The starting design is an antibody Fv modelled against an HTH APSES-type domain-containing protein from Rhizopus. It sits across several target strands and the helices and loops beside them, with both VH and VL making contact.

Target sequence: MDLNHSRPSLNVVDWEHENTACYQIEARDICVSRRQDNDMVNCTKLLNLAGLSRTRREAILNDEGHRVVARVGSMALKGVWLPLDRAKYLAETYGLTDLLYPLLVNDPSNFLSSQSN

Starting design: VH: QVQLVQSGAEVKKPGASVKVSCRASGYTSTKSLSSWVRQAPGQGLEWMGWINPGSGRADYSQKLQGRVTMTTDTSTNTVYMELRTLQSDDTAVYYCARRIKDEDDKDPRHIKDVWGQGTTVTVSS VL: DVVMTQSPLSLPVTLGQPASISCRSSQSLLYSEGDLRLNWFQQGPGQSPRRLIYKASNRLSGVPDRFSGSGSGTDFTLKISRVEAEDVGVYYCMQTLQFSRTFGGGTKVEIK

Predicted complex (target, then binder):
């Protein structure tokens, strides 16, 4: 299998409401984002990508102690944001590590440079 | 009130590097993107990249990847853009820009872009 | 990279009359419903650029209501309902859908 087909392309999008950029991957028509300013990851979208029901996602996310909820703005960026360590744990738990690999590494920008190198 | 003050004009030879500074004054620093845009004489605008001053993370245009580095000094509220291996077609005015927004203000209409005055870089033999 | 094509290159206009500037992208700029990643900028003679419009149609605070943006997908328009002397300058569209942001080539508005 071609490595490029197993890992969606990484993008950077602007989140003007929060005055930051986000790394973003779209997989299975779901965008999962990571803020560049604090490394928080949209785990509502991560759990949606895992195929969990809304009820299951809410139960998991409500148990997280260090969460931030974004309720306004673009639908792709709304949801519950968690620290990177927690996002990595959830990705591992639900088998998404390979799919989200470029988003969850220490410096995702290395995957952006593959387009210019 | 809020101003971005850039370093002065530079004259460089081909193959050299230039480092332009951009200091924010009259403003308490926030986690905001600092963008760089250049404009060759008589030409349009070209986006170069941005840096997040809080994290120090930067993203560069594909054209300039490998030749440009952006850095921050949070103690002086200053962002730097360094362009290496200069050629004559790098002659341009280099602008920095930053979004200014109160973190408590959720109204996107109140985002204000502040631009520096521009820094002329001339590359000639 | 996303290519942004503006027309016309030069737009002489009579003071007080409308002006219309077109911008076309090489791919759709729709990020999500209601979020078109198209901005408009204005640059007066000898001045730094200034953003006028975000999300294709939304004016920033302090931008006169004679400026309006419209469009969808790949085709966008900036209109000035009544051109004033202070509107002289070059207007640029810019896409922000892809991380390598790109500007259009510019449209110079001048008074005939």
């Amino acid at each position: 299998m071609d490595l490029n087909h197993s890992r969606p392309s990484l993008n950077v999008v602007d989140w003007e409401h929060e005055n930051t950029a986000c790394y973003q991957i779209e997989a299975r028509d779901i965008c999962v984002s990571r803020r560049q300013d604090n490394d928080m990851v949209n785990c509502t979208k991560l759990l949606n990508l895992a195929g969990l029901s809304r009820t299951r996602r809410e139960a998991i996310l409500n148990d997280e102690g260090h969460r931030v909820v974004a309720r306004v703005g673009s639908m792709a960026l709304k949801g519950v944001w968690l620290p990177l360590d927690r996002a990595k744990y959830l990705a591992e738990t639900y088998g998404l590590t390979d799919l989200l690999y470029p988003l969850l590494v220490n410096d995702p920008s290395n995957f952006l440079s593959s387009q210019s190198n | 009130q809020v101003q971005l003050v850039q370093s002065g004009a530079e004259v460089k030879k081909p193959g050299a590097s230039v480092k332009v500074s951009c200091r924010a004054s009259g403003y308490t620093s926030t986690k905001s993107l600092s963008s760089w845009v250049r404009q060759a004489p008589g030409q349009g605008l070209e986006w170069m990249g941005w840096i997040n001053p809080g994290s120090g993370r930067a993203d560069y245009s594909q054209k300039l990847q490998g030749r440009v580095t952006m850095t921050t000094d949070t103690s002086t509220n200053t962002v730097y853009m360094e362009l290496r291996t200069l050629q004559s077609d790098d002659t341009a005015v280099y602008y920095c820009a930053r979004r200014i927004k109160d973190e408590d203000d959720k109204d996107p209409r109140h985002i204000k872009d502040v631009w520096g005055q521009g820094t002329t870089v001339t590359v000639s033999s | 990279d996303v290519v942004m094509t503006q027309s016309p290159l030069s737009l002489p206009v009579t003071l007080g009359q409308p002006a219309s500037i077109s911008c076309r992208s090489s791919q759709s700029l729709l990020y999500s419903e209601g979020d078109l990643r198209l901005n408009w900028f204005q640059q007066g003679p000898g001045q730094s650029p200034r953003r006028l419009i975000y999300k294709a149609s939304n004016r920033l605070s302090g931008v006169p209501d004679r400026f309006s943006g419209s469009g969808s997908g790949t085709d966008f328009t900036l209109k000035i309902s009544r051109v004033e002397a202070e509107d002289v300058g070059v207007y640029y569209c810019m896409q922000t859908l892809q991380f390598s942001r790109t500007f259009g080539g510019g449209t110079k508005v001048e008074i005939k």

All structures and binding effects described here are predicted by computation, and none is measured. Numbering runs sequentially along each chain. Binder residues carry VH or VL, and residues without a chain label belong to the target.

VH W50 rests on V12, D14 and A21, while VL Y31 lies against V13, Q24, S74 and A76. Around these aromatic side chains, several binder arginines face the target's acidic residues.

Problem: VH R99, in CDR-H3, forms salt bridges with D14 and E16 and a hydrogen bond with N19. What follows from R to M at position 99?

Solution: The modelled interaction gets weaker, and the starting design remains the working design. Methionine only grazes E16 and N19, and nearby contacts rearrange. It keeps a long side chain but has no charge, so losing the paired salt bridges is the likely cost.

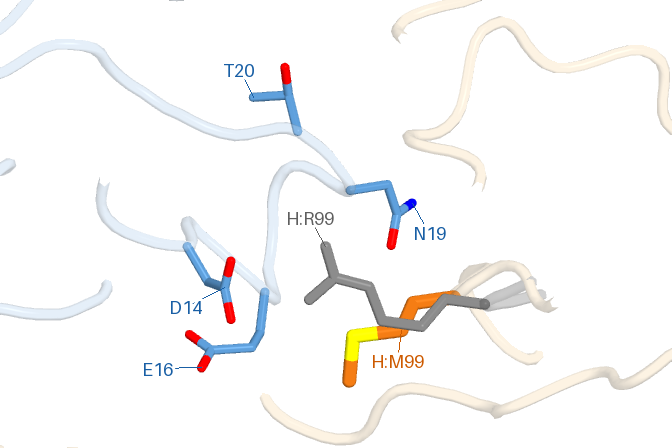
VH R to M at position 99 is shown with D14, E16, N19 and T20, the old side chain in gray, the new in orange and target residues in blue. Each close-up shows one of several predicted models, with close polar atoms joined by dashes; the discussion ignores those that don't recur across predictions.

Problem: VH R57, in CDR-H2, lies against Y23, pairs with D39 and hydrogen bonds to the N106 backbone, while sitting near the like charge of R34. How does R to E at position 57 fare?

Solution: It is strongly disfavored by the calculation and is dropped. The model finds no reliable placement for this variant. Glutamate might suit R34, but probably repels D39 and cannot replace arginine's hydrogen bond.

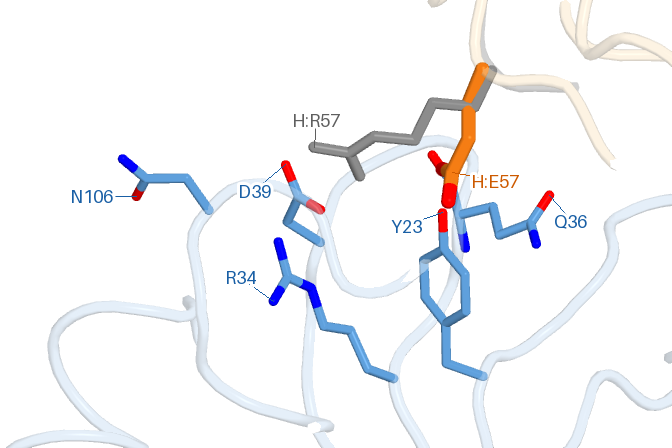
VH R to E at position 57 is overlaid on the earlier pose, among Y23, R34, Q36, D39 and N106.

Problem: VH L33 brushes D14, N19, T20 and A21, and VL L97 hydrogen bonds to N11 through its own backbone. What comes of L to I at position 33 of VH with L to K at position 97 of VL?

Solution: Predicted binding is about the same, so neither mutation is kept. Isoleucine settles against T20 and A21, while VH D59 loses its packing against V12. Lysine preserves the N11 bond, as a backbone contact allows.

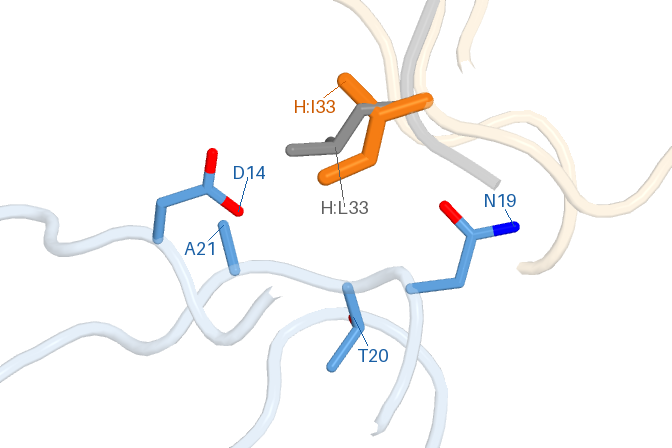
VH L to I at position 33 appears with D14, N19, T20 and A21.

Problem: VH K31, in CDR-H1, holds its positive charge close to R35. What does K to I at position 31 do?

Solution: The calculation has no real preference, and lysine stays. The binder adopts a different pose, with isoleucine against N11 and V13 and its backbone bonded to those of V12 and D14. Because the pose changes, this step says little about simply relieving the repulsion.

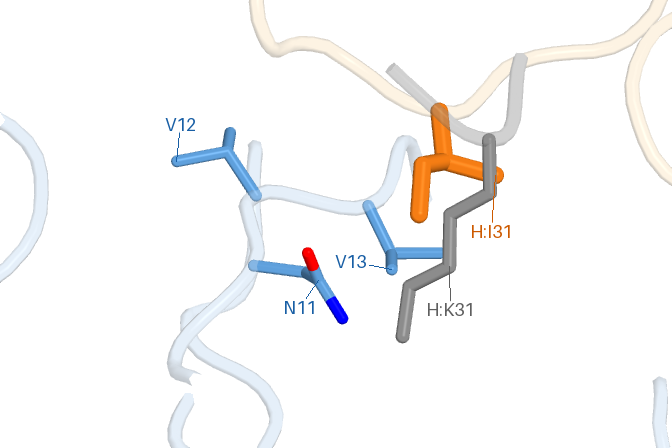
VH K to I at position 31 is shown near N11, V12 and V13, with the old binder overlaid on the new pose.

Problem: VH N52 contacts T20 and D37, VH R99 pairs with D14 and E16, VL F99 touches N11, V12 and L112, and VL R101 bonds to the V12 backbone. What if VH takes N to Y at position 52 and R to G at position 99, while VL takes F to L at position 99 and R to L at position 101?

Solution: This variant is far less likely to bind, by the model, and is set aside. No dependable pose emerges. Losing VH R99 is a plausible contributor, given the methionine result, but the four mutations cannot be separated.

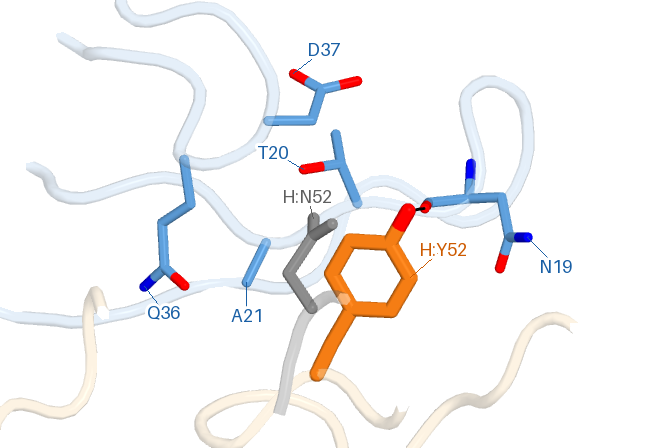
VH N to Y at position 52 is drawn with N19, T20, A21, Q36 and D37.

Problem: VH L33 lightly touches the region around T20, VH K101 bonds to the H17 backbone, VL L97 bonds to N11, and VL Q98 grazes N11. What happens with L to R at position 33 and K to P at position 101 in VH, plus L to F at position 97 and Q to W at position 98 in VL?

Solution: The result is expected to be a much weaker binder, and the working design stands. Its placement is too uncertain to read contacts from. Added bulk or a proline constraining CDR-H3 could be responsible.

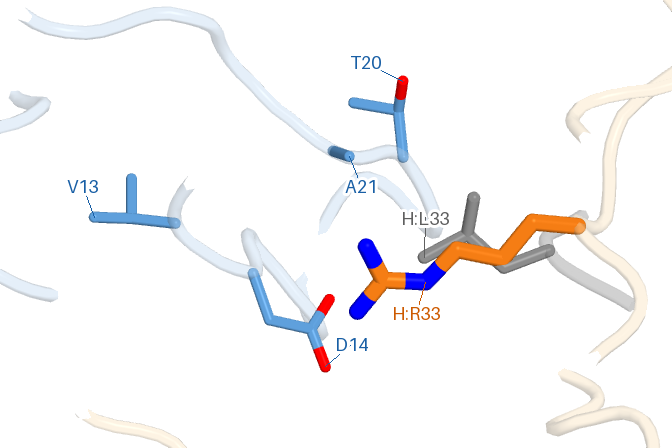
VH L to R at position 33 is overlaid on the earlier pose, beside V13, D14, T20 and A21.

Problem: VH L33 skims D14 and N19, both of which VH R99 engages directly. How do L to Q at position 33 and R to T at position 99 work together?

Solution: The calculation heavily disfavors the pair, which is discarded. Again there is no trustworthy pose. Polar but neutral side chains seem unable to stand in for arginine at this acidic patch, although glutamine may carry a cost of its own.

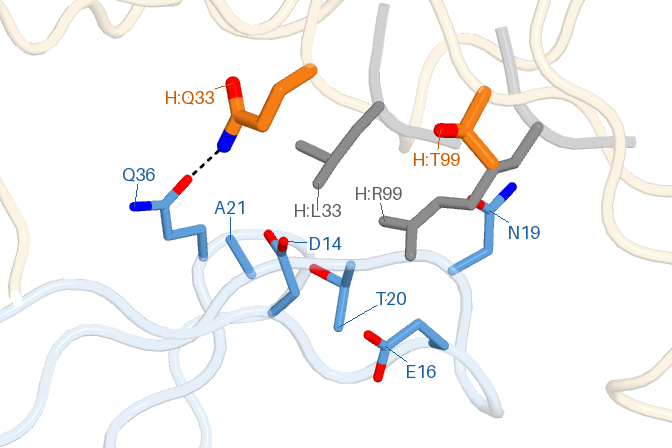
VH R to T at position 99 and L to Q at position 33 appear with D14, E16, N19, T20, A21 and Q36.

Problem: VH P53, in CDR-H2, makes no consistent contact with the target. What is the effect of P to I at position 53?

Solution: The modelled interaction gets stronger, and the mutation enters the working design. Isoleucine has no steady contact either, but VH R57 now lies against Q36, and VL D35 touches and hydrogen bonds to S74. The benefit is presumably indirect, perhaps through how the loop settles.

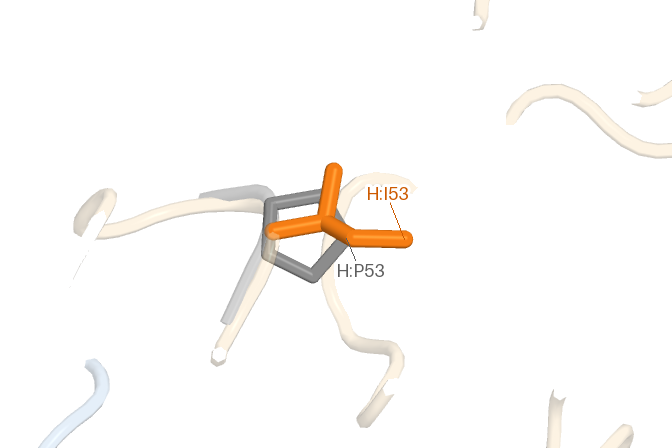
VH P to I at position 53 is shown with no target residue close enough to draw.

Problem: VH D59 touches V12 and hydrogen bonds to Q36, while VL D35 engages S74. What results from D to T at position 59 of VH and D to W at position 35 of VL?

Solution: Expected binding hardly moves, and both aspartates stay. Threonine keeps both contacts. Tryptophan rests on S74 without the hydrogen bond, VL E33 gains contacts with M75 and A76, and VH R57 loses a bond to the Q36 backbone. Gains and losses may cancel.

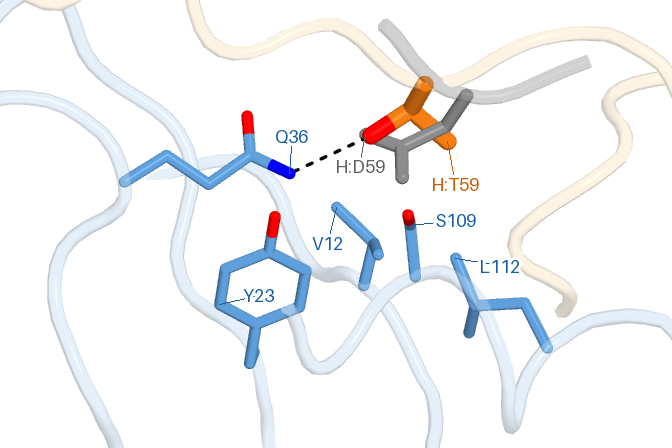
VH D to T at position 59 is drawn with V12, Y23, Q36, S109 and L112.

Problem: VH S32 just reaches N19, and VH G54 has no stable target contact. What do S to G at position 32 and G to P at position 54 bring?

Solution: The pair is favored by the calculation and carried forward. Glycine still only grazes N19, while proline lies against D37. VH K31 loses a backbone bond to N19 but also its closeness to R35. New packing, a stiffer CDR-H2 or reduced repulsion could each help, and neither mutation can be credited alone.

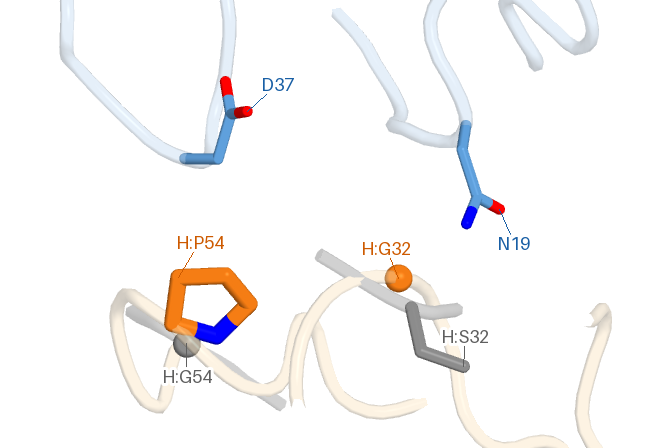
VH S to G at position 32 and G to P at position 54 appear with N19 and D37.

Problem: VH P108, in CDR-H3, has no lasting contact with the target. How does P to L at position 108 turn out?

Solution: The variant is expected to be a stronger binder and becomes the working design. Leucine rests against E16 and H17. Reaching this helical patch, freeing the backbone from proline, or both may explain the gain.

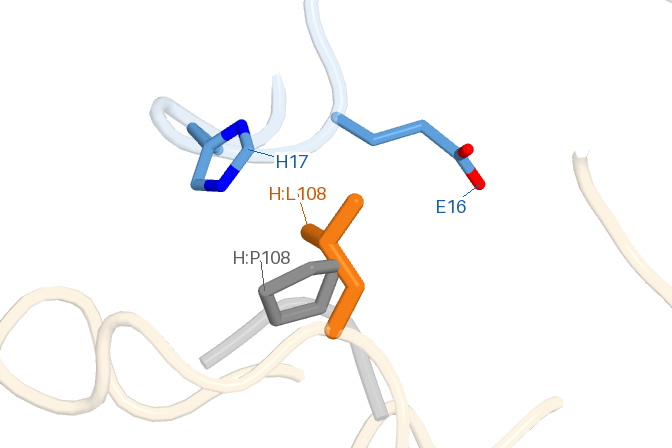
VH P to L at position 108 is shown beside E16 and H17.

Problem: VL F99, in CDR-L3, now lies against V12. What follows from F to I at position 99?

Solution: The modelled interaction is essentially unchanged, so the mutation is not adopted at this step. Isoleucine touches V12 and also L112, suggesting that either hydrophobic side chain can cover this spot.

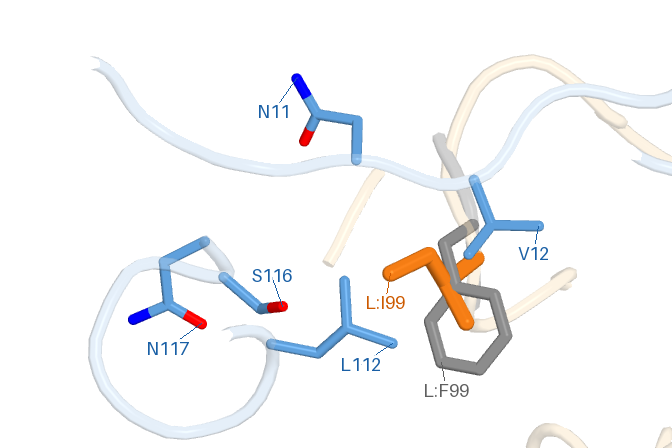
VL F to I at position 99 is drawn with N11, V12, L112, S116 and N117.

Problem: VH L108 sits against E16 and H17. What does L to D at position 108 do?

Solution: By the model, binding is about equally likely, and leucine stays. Aspartate touches and hydrogen bonds to H17, and VL gains contacts with S74, E16 and N11. The earlier gain therefore probably reflects reaching H17 or removing proline more than hydrophobicity itself.

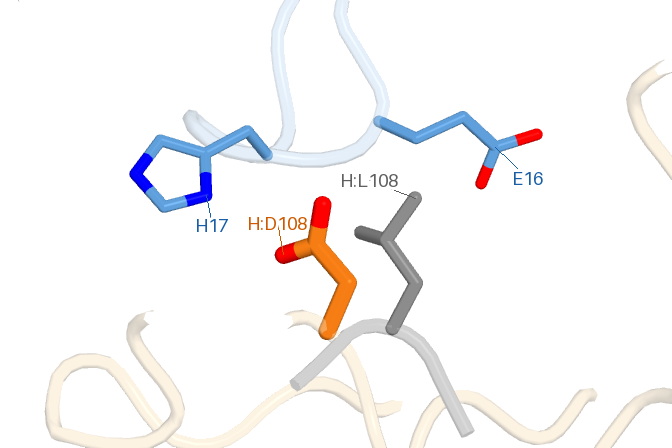
VH L to D at position 108 appears with E16 and H17.

Problem: VH H110 has no steady contact, VL S32 skims S74 and M75, VL F99 rests on V12, and VL R101 now only grazes D14. What comes of H to N at position 110 in VH, together with S to D at position 32, F to I at position 99 and R to Y at position 101 in VL?

Solution: The calculation favors this set, and all four mutations are kept. VL D32 nestles against S74 and M75, hydrogen bonding to S74 and to the backbones of M75 and A76. The other three positions keep much the same contacts as before. A carboxylate suits hydroxyl and backbone amide donors, making aspartate a plausible contributor, though no variant isolates it.

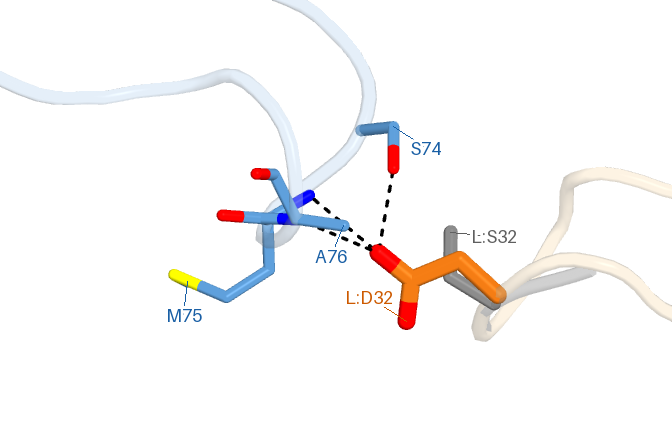
VL S to D at position 32 is shown with S74, M75 and A76.

This working design is the best overall. It is expected to be a far stronger binder than the start, and its interface is predicted with confidence.

Final design: VH: QVQLVQSGAEVKKPGASVKVSCRASGYTSTKGLSSWVRQAPGQGLEWMGWINIPSGRADYSQKLQGRVTMTTDTSTNTVYMELRTLQSDDTAVYYCARRIKDEDDKDLRNIKDVWGQGTTVTVSS VL: DVVMTQSPLSLPVTLGQPASISCRSSQSLLYDEGDLRLNWFQQGPGQSPRRLIYKASNRLSGVPDRFSGSGSGTDFTLKISRVEAEDVGVYYCMQTLQISYTFGGGTKVEIK

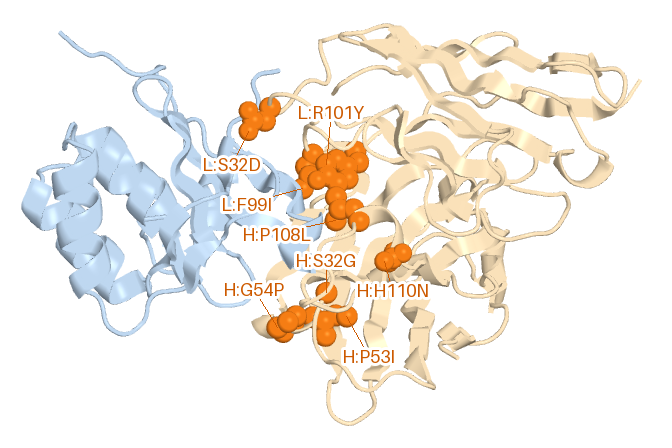
The whole final complex has the target in pale blue, the binder in pale orange and side chains that differ from the start as orange spheres.

The predictions favor a binder that meets this target's acidic residues with arginine: VH R99 at D14 and E16, and VH R57 at D39. Aromatic VH W50 and VL Y31 supply packing in both the starting and final models, though neither is varied. At VL position 99, either phenylalanine or isoleucine covers V12.

Around that core, the model favors isoleucine over proline at VH position 53, and a side chain that reaches H17 at VH position 108, whether leucine or aspartate. It also favors the combinations that place VH P54 against D37 and VL D32 beside S74, M75 and A76. What the predictions argue against is neutralizing VH position 99, reversing the charge at VH position 57, or making drastic changes in size and charge at several contacting positions at once.